The starting design was a 74-residue minibinder against a universal stress protein from Pseudomonadota. These structures were modeled rather than measured, so every effect on binding is a prediction.

Target sequence: MYQRILLAVDGSHASYLALHQAIEVSKATGAEVEALFVADCSDVTFDMVGTDSIAYATQVVEYGRDTLAEVGKRLDAAGVKYSIKLLEKTIAPGQISATIVAEANETATDLIVLGTHGRRGLKHLVLGSVAEGVVRKTNKPVLMVRSEVEE

Starting binder sequence: PEVEIFIFFQDATDPEALEWLLELLAALLGAPPEPIPDPDDELRYESDDNIYVVVFTYNDDDDQRYLVFQIIRR

The predicted pose of the binder on its target:
Amino acid sequence: MYQRILLAVDGSHASYLALHQAIEVSKATGAEVEALFVADCSDVTFDMVGTDSIAYATQVVEYGRDTLAEVGKRLDAAGVKYSIKLLEKTIAPGQISATIVAEANETATDLIVLGTHGRRGLKHLVLGSVAEGVVRKTNKPVLMVRSEVEE
Amino acid sequence: PEVEIFIFFQDATDPEALEWLLELLAALLGAPPEPIPDPDDELRYESDDNIYVVVFTYNDDDDQRYLVFQIIRR
């Protein structure tokens, strides 16, 4: 039933909290975890020309690789069956959520896991744009982990 | 609480969503959650370690309804 979890990470504290929850679900169900980082370089093209845009895109990709390496280290230490994937382009410029949903559909993901920074308590959620986009675009369950510290 | 967990289902009327959640919670908590009284028509479940699940609907600005499960640890 729960065979595949897609964990979307961006290197934030909330995404590492989401990693912890993905590990707990994987240990409880036997599900494999795919850790996904979407390197959205689309903003580079409207402001930059030449080598500056290449340098910025390289930094985004390197940050994503470093994030996935740390995530993979934690998944491995937990004994979780996992893979990592870095996507350097979104389906459309600036649409990270659509890319996450497309990956979930292509891999037959059973649960999408991501972190978010919300405010207020029970029943009054303020979702980030990526999290809201994912919830609106997918028919798969979405587990969100919120840090109470973020305002 | 330091961390809050929310599980969203896009179709608030899907009866299988509750079964899916209860199976997941039983796996995560090590024991089946038990229903508790629902004074306001909200479904509520509790486990042995004072873990509490509130089930509610959320409507976005486009009138799309979601079934949401909030996991609270006390």
């Amino acid at each position: 039933m729960y065979q595949r979890i897609l964990l979307a990470v961006d290197g934030s504290h909330a995404s590492y909290l989401a990693l912890h929850q993905a590990i707990e679900v994987s240990k409880a169900t036997g599900a494999e975890v795919e850790a996904l980082f979407v390197a959205d370089c689309s903003d580079v093209t409207f402001d930059m020309v030449g080598t500056d845009s290449i340098a910025y895109a390289t930094q985004v990709v390197e940050y994503g690789r470093d994030t996935l390496a740390e995530v993979g280290k934690r998944l491995d230490a937990a004994g979780v069956k996992y893979s990592i994937k870095l996507l350097e382009k979104t389906i459309a410029p600036g649409q990270i959520s659509a890319t996450i949903v497309a990956e979930a559909n292509e891999t037959a993901t059973d649960l999408i896991v991501l972190g978010t920074h919300g405010r207020r308590g029970l029943k009054h959620l303020v979702l980030g744009s990526v999290a809201e986009g994912v919830v609106r675009k997918t028919n798969k369950p979405v587990l969100m982990v919120r840090s109470e510290v973020e305002e | 609480p330091e961390v809050e967990i929310f599980i969203f289902f896009q179709d608030a009327t899907d009866p299988e969503a509750l079964e899916w959640l209860l199976e997941l919670l039983a796996a995560l908590l090590g024991a089946p959650p038990e229903p508790i009284p629902d004074p306001d028509d909200e479904l509520r479940y509790e486990s042995d370690d004072n873990i509490y699940v509130v089930v509610f609907t959320y409507n976005d600005d486009d009138d799309q309804r979601y079934l949401v499960f909030q996991i609270i640890r006390r």

The binder's first strand paired with the target's edge strand, with backbone hydrogen bonds from Glu4, Phe6 and Phe8 to target Arg146, Met144 and Val142. Its first helix lay against the target's N-terminus and the helix carrying target Val25. Below, residues belong to the binder unless marked as the target's.

## Mutant 1

Our model estimated that phenylalanine 6 to isoleucine with glutamine 70 to aspartate boosted binding, making this the running best. Ile6 kept the backbone bond to target Met144 and packed against that residue instead of target Leu125. Asp70 gave up a contact with target Leu122. Isoleucine's branched side chain suits strands, although neither change was tested alone.

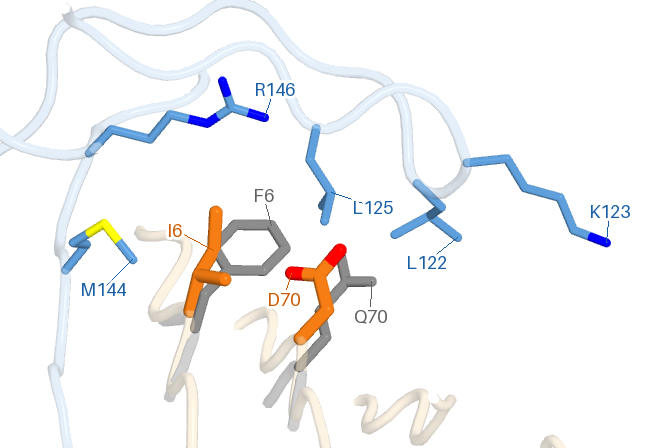
Phenylalanine 6 to isoleucine and glutamine 70 to aspartate near target Leu122, Leu125 and Met144, with old side chains gray, new ones orange and target residues blue. The close-ups each come from a single predicted structure, whose polar contacts are dashed; the text follows the consensus of the predictions, so the two can differ.

## Mutant 2

For glutamate 4 to tryptophan with glutamate 23 to alanine, the predicted outlook was strongly negative. No reliable pose emerged. Glu4 had formed a salt bridge with target Arg146, which tryptophan cannot do, and Glu23 had rested against target Met1 and Thr29.

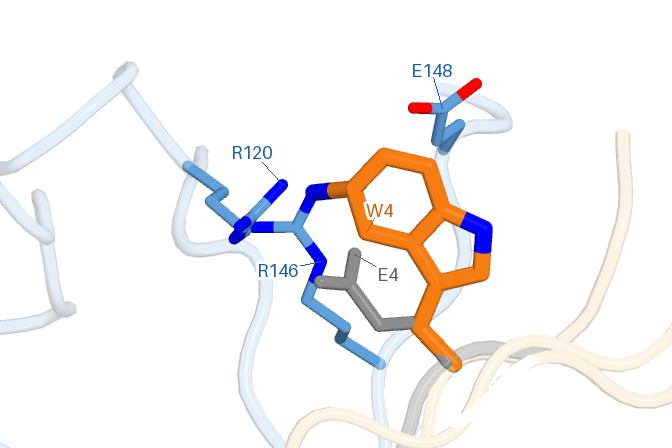
Glutamate 4 to tryptophan near target Arg120, Arg146 and Glu148.

## Mutant 3

Changing tryptophan 20 to phenylalanine and leucine 28 to valine helped predicted binding, and both were carried forward. The smaller ring at 20 kept the contacts with target Met1 and Tyr2, and Glu23 now reached that tyrosine too. Val28 only grazed target Val25 and Leu143, where leucine had packed. Less bulk may have let the helix settle better.

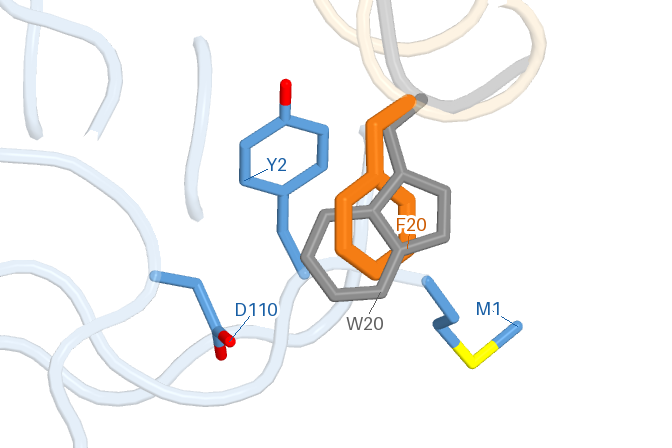
Tryptophan 20 to phenylalanine near target Met1, Tyr2 and Asp110.

## Mutant 4

Versus the running best, phenylalanine 9 to leucine with isoleucine 72 to leucine was predicted to bind worse. Leu9 still met target Pro141, and Leu72 gained a contact with target Glu148. The contacts do not explain the decline, though aromatic rings often stack well on proline.

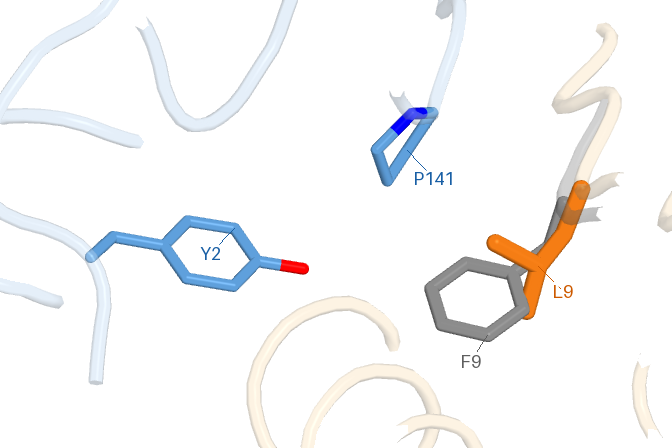
Phenylalanine 9 to leucine near target Tyr2 and Pro141.

## Mutant 5

With isoleucine 7 to tyrosine and valine 68 to tryptophan, the binder's modeled hold loosened sharply, and its placement became uncertain. Ile7 had packed against target Leu143, while Val68 had brushed target Leu125. Two large rings may have crowded the interface.

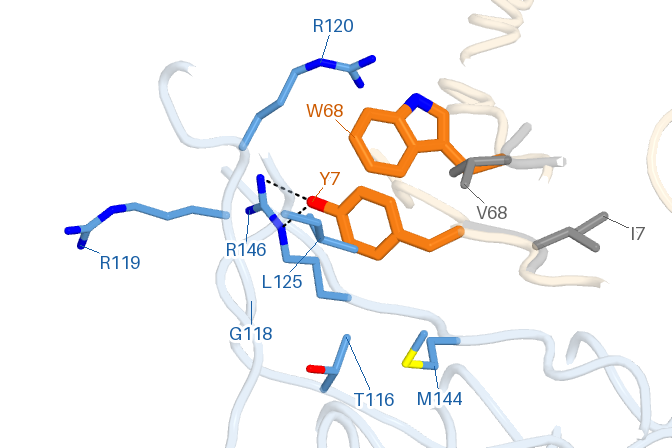
Isoleucine 7 to tyrosine and valine 68 to tryptophan near target Arg120, Leu125 and Met144.

## Mutant 6

Our model estimated that leucine 24 to phenylalanine with aspartate 61 to tryptophan diminished binding. Phe24 kept target Val25 but exchanged target Tyr2 and Leu111 for Leu143. Trp61 replaced a salt bridge to target Arg136 with broad packing, including against target Leu127 and Val135. That added surface apparently did not make up for the losses.

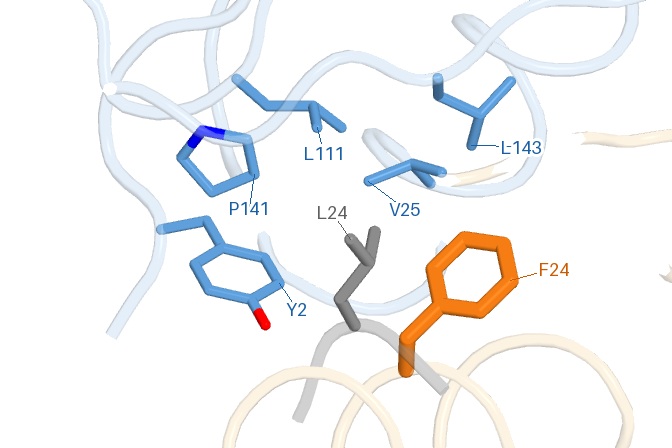
Leucine 24 to phenylalanine near target Tyr2, Val25, Leu111 and Leu143.

## Mutant 7

For glutamate 23 to serine, tyrosine 66 to aspartate and isoleucine 72 to tyrosine, the computed outlook was strongly negative. Short Ser23 lost the hydrogen bond to target Met1's backbone and the packing around it. Asp66 lost tyrosine's hydrogen bond and packing with target Val135, and Tyr72 found no lasting partner.

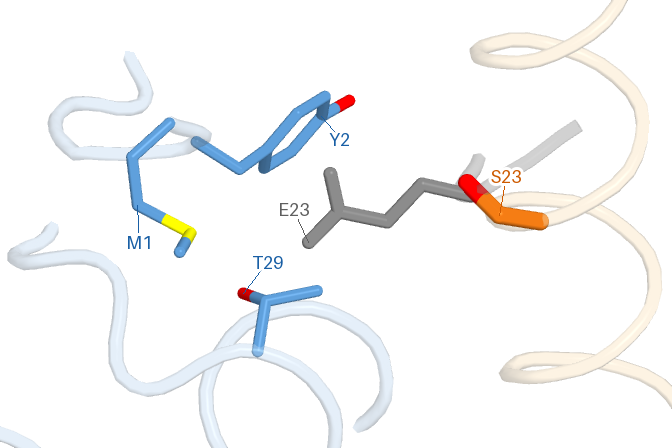
Glutamate 23 to serine near target Met1, Tyr2 and Thr29.

## Mutant 8

Changing isoleucine 6 to leucine and isoleucine 7 to tyrosine hurt predicted binding. The pose shifted: Tyr7 took over the backbone bond to target Met144, Leu6 moved onto target Leu143, and Glu4 lost target Arg146. Neighboring strand side chains point in opposite directions, so this looked like a slip in register that swapped their surroundings.

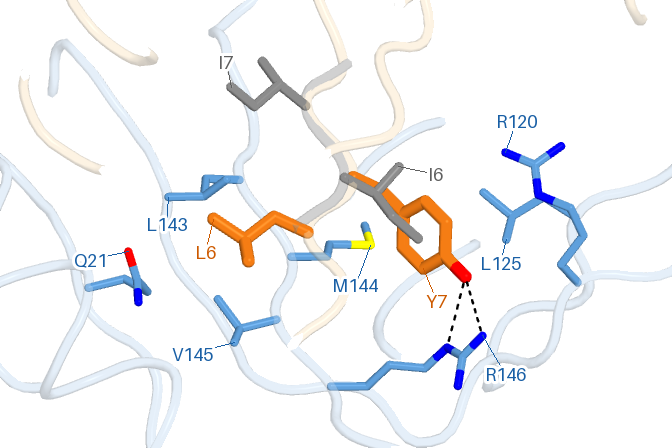
Isoleucine 6 to leucine and isoleucine 7 to tyrosine near target Leu143, Met144 and Arg146.

## Mutant 9

Versus the running best, isoleucine 6 to leucine, glutamate 23 to isoleucine and tyrosine 66 to serine together were predicted to bind far worse. Leu6 kept its backbone bond but packed against target Leu125 instead of Met144. Ile23 only skimmed target Thr29, Ser66 lost target Val135, and the helix shed several contacts with the target's N-terminus.

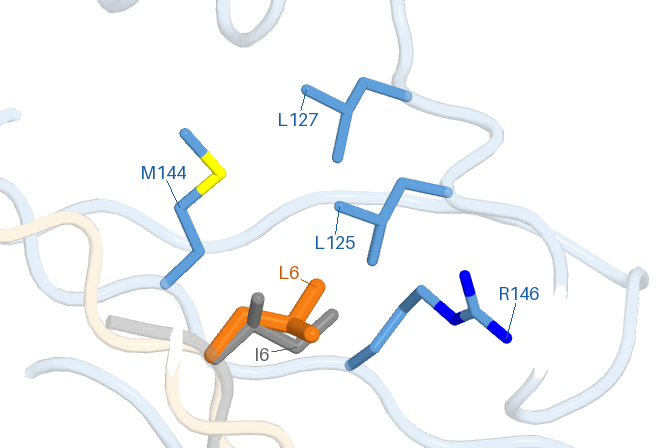
Isoleucine 6 to leucine near target Leu125 and Met144.

## Mutant 10

With phenylalanine 8 to valine, glutamate 23 to isoleucine and tyrosine 66 to serine, the modeled hold loosened. Phe8 had spanned a hydrophobic patch of target Leu125, Leu127, Val135 and Met144, whereas the shorter valine reached only the last two. Ile23 and Ser66 lost the same contacts as before, so valine's share of the decline was unclear.

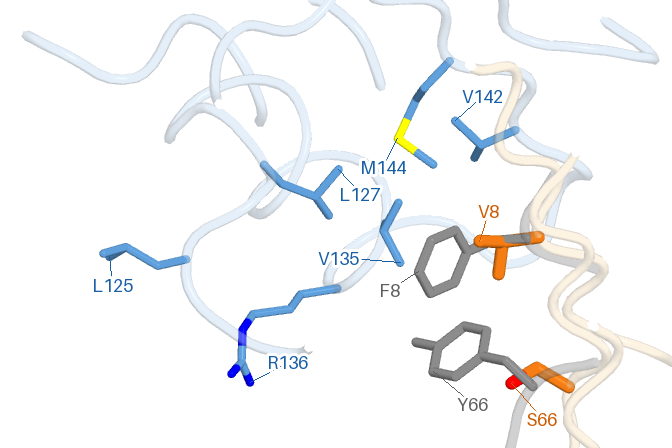
Phenylalanine 8 to valine and tyrosine 66 to serine near target Leu125, Leu127, Val135 and Met144.

## Mutant 11

Our model estimated that glutamate 4 to arginine, phenylalanine 8 to leucine and aspartate 70 to glycine greatly diminished binding, leaving no dependable pose. Arg4 would put a positive charge beside target Arg146, and Leu8 might underfill the hydrophobic patch. Asp70 had hardly met the target, but glycine can destabilize a strand.

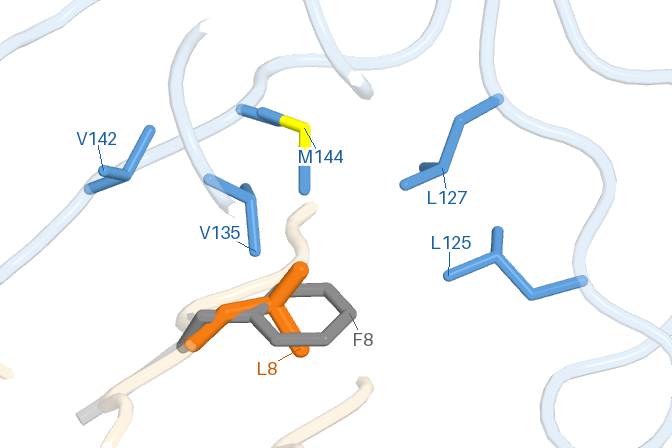
Phenylalanine 8 to leucine near target Leu125, Leu127, Val135 and Met144.

## Mutant 12

For isoleucine 6 to glycine with glutamate 23 to phenylalanine, the predicted outlook was strongly negative. The model could not place the binder with confidence. Glycine removed the side chain that lay against target Met144 and probably made the pairing strand floppier, while Phe23 could not reproduce glutamate's hydrogen bond.

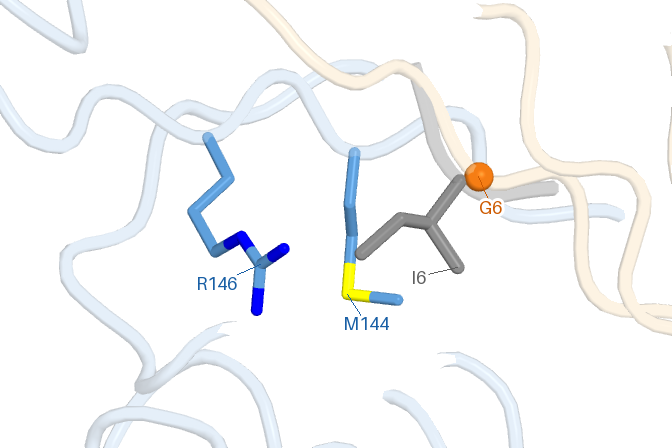
Isoleucine 6 to glycine near target Met144 and Arg146.

## Mutant 13

Changing isoleucine 5 to leucine, phenylalanine 20 to glutamine and alanine 27 to serine badly hurt predicted binding. Leu5 traded target Leu143 for Val145, Gln20 lost target Met1, and Ser27 only brushed target Val25, where alanine had packed. The two polar replacements probably suited this largely hydrophobic surface poorly.

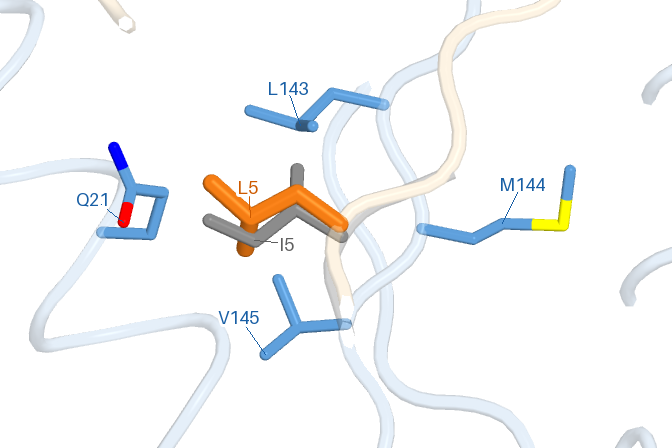
Isoleucine 5 to leucine near target Gln21, Leu143 and Val145.

## Mutant 14

Versus the running best, glutamate 4 to alanine with glutamine 10 to leucine was predicted to bind far worse, with no trustworthy pose. Gln10 had lain against target Asn139, and alanine could not bridge to target Arg146. Bulky, positive and small replacements for Glu4 had now all fared badly, suggesting that its charge mattered, though each came with other changes.

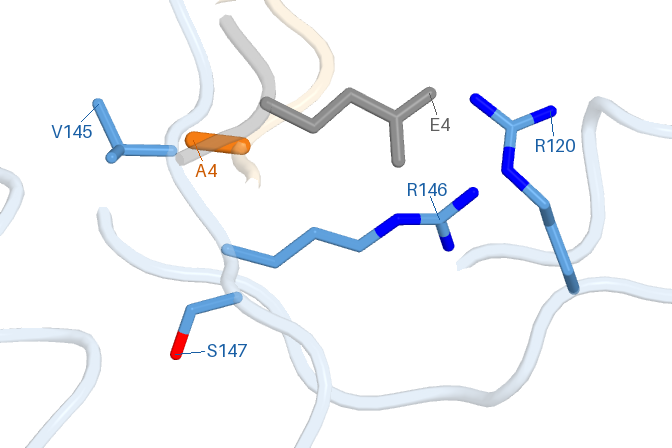
Glutamate 4 to alanine, laid onto the earlier design's pose, near target Arg120 and Arg146.

## Mutant 15

With leucine 24 to glycine and isoleucine 72 to valine, the modeled hold loosened drastically and no convincing pose remained. Leu24 had nestled among target Tyr2, Val25 and Leu111, while Ile72 had only grazed target Arg120. Glycine, which would leave a gap and weaken the helix, was the likelier cause.

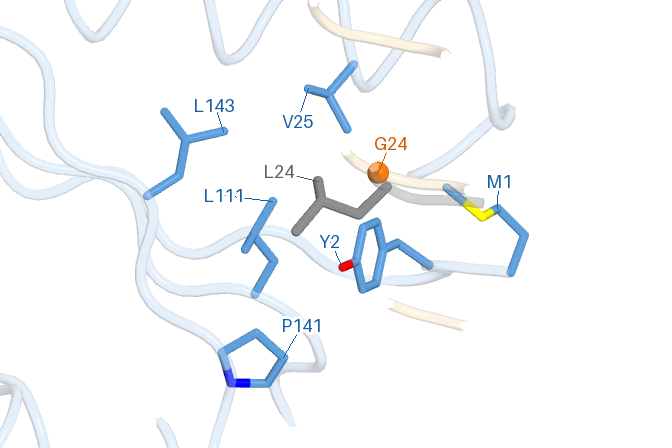
Leucine 24 to glycine near target Tyr2, Val25 and Leu111.

## Mutant 16

Our model estimated that glutamine 10 to proline, leucine 18 to lysine and valine 55 to threonine greatly boosted binding, and this became the running best. Pro10 packed along target Asn139, Lys140 and Pro141, where glutamine had met only the first, and Tyr66 gained a hydrogen bond to target Thr138's backbone. Proline's rigid ring may have fitted the end of the strand to this loop. Positions 18 and 55 made no steady target contact before or after, but could have contributed through the fold.

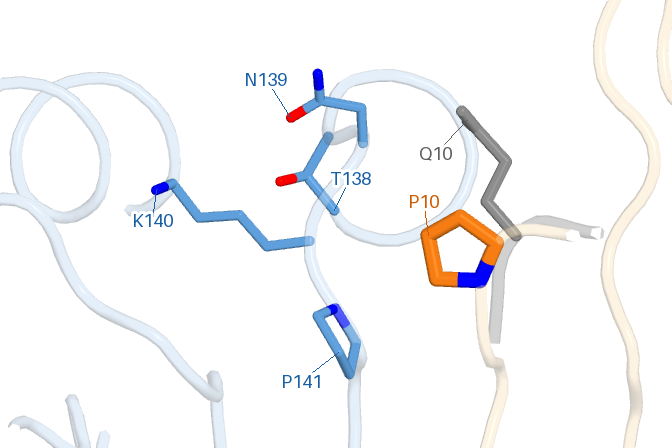
Glutamine 10 to proline near target Asn139, Lys140 and Pro141.

## Mutant 17

For phenylalanine 20 to leucine with leucine 24 to asparagine, the computed outlook was strongly negative, and the pose was unresolved. These residues, one helical turn apart, had both packed against target Tyr2. Removing the ring and putting a polar amide beside target Val25 and Leu111 plausibly undid that cluster.

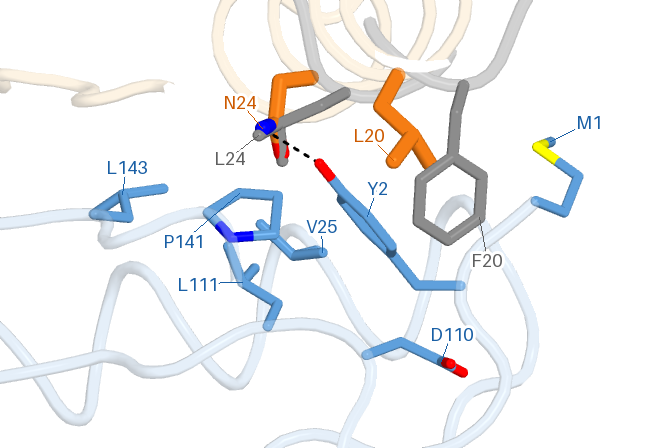
Phenylalanine 20 to leucine and leucine 24 to asparagine near target Tyr2, Val25 and Leu111.

## Mutant 18

Changing isoleucine 5 to valine, aspartate 11 to asparagine and phenylalanine 56 to arginine severely hurt predicted binding. Val5, one carbon smaller, kept target Leu143 but lost target Gln21. The other two positions had no steady target contact in either form, so the contacts hardly explain so large a drop.

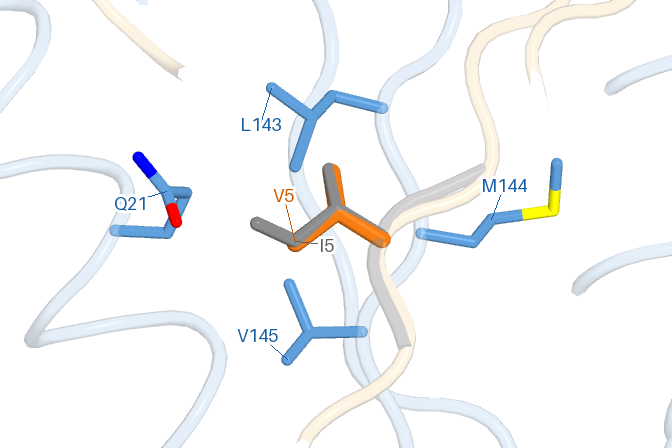
Isoleucine 5 to valine near target Gln21 and Leu143.

## Mutant 19

Versus the running best, isoleucine 7 to leucine, glutamate 23 to isoleucine and aspartate 62 to glutamate together were predicted to bind far worse. Leu7 still met target Leu143, position 62 stayed clear of the target, and Ile23 lost target Tyr2. Phe8 also lost target Met144 and Pro10 lost target Pro141, suggesting that the strand sat less snugly.

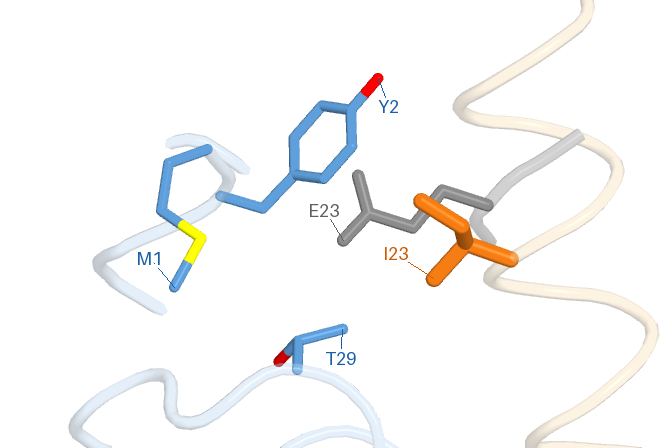
Glutamate 23 to isoleucine near target Met1, Tyr2 and Thr29.

## What the predictions favor

Mutant 16 was the best overall, carrying the changes from mutants 1 and 3 as well. It had a confidently modeled interface and was predicted to bind far better than the start.

Final binder sequence: PEVEIIIFFPDATDPEAKEFLLELLAAVLGAPPEPIPDPDDELRYESDDNIYVVTFTYNDDDDQRYLVFDIIRR

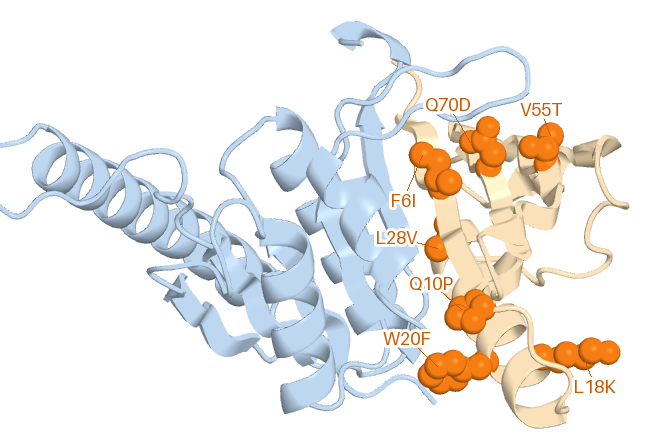
The final complex, with the target pale blue, the binder pale orange and side chains that differ from the start as orange spheres.

Because changes always came in groups, single-position preferences remain inferences. The predictions favor a strand paired in register with target residues 142 to 146. It carries an acid at 4 for target Arg146 and Arg120, isoleucines at 5 to 7 against target Leu143 and Met144, phenylalanine at 8 across the hydrophobic patch, and phenylalanine at 9 and proline at 10 against target Pro141.

On the helix, they favor an aromatic at 20, glutamate at 23, leucine at 24 and a small nonpolar residue at 27, covering target Tyr2 and Val25. Tyrosine at 66 adds hydrogen bonds to the target's backbone. The predictions argue against losing the charge at 4, putting glycine in the pairing strand or helix, adding bulky rings at 7 or 24, and placing polar side chains where hydrophobic ones pack.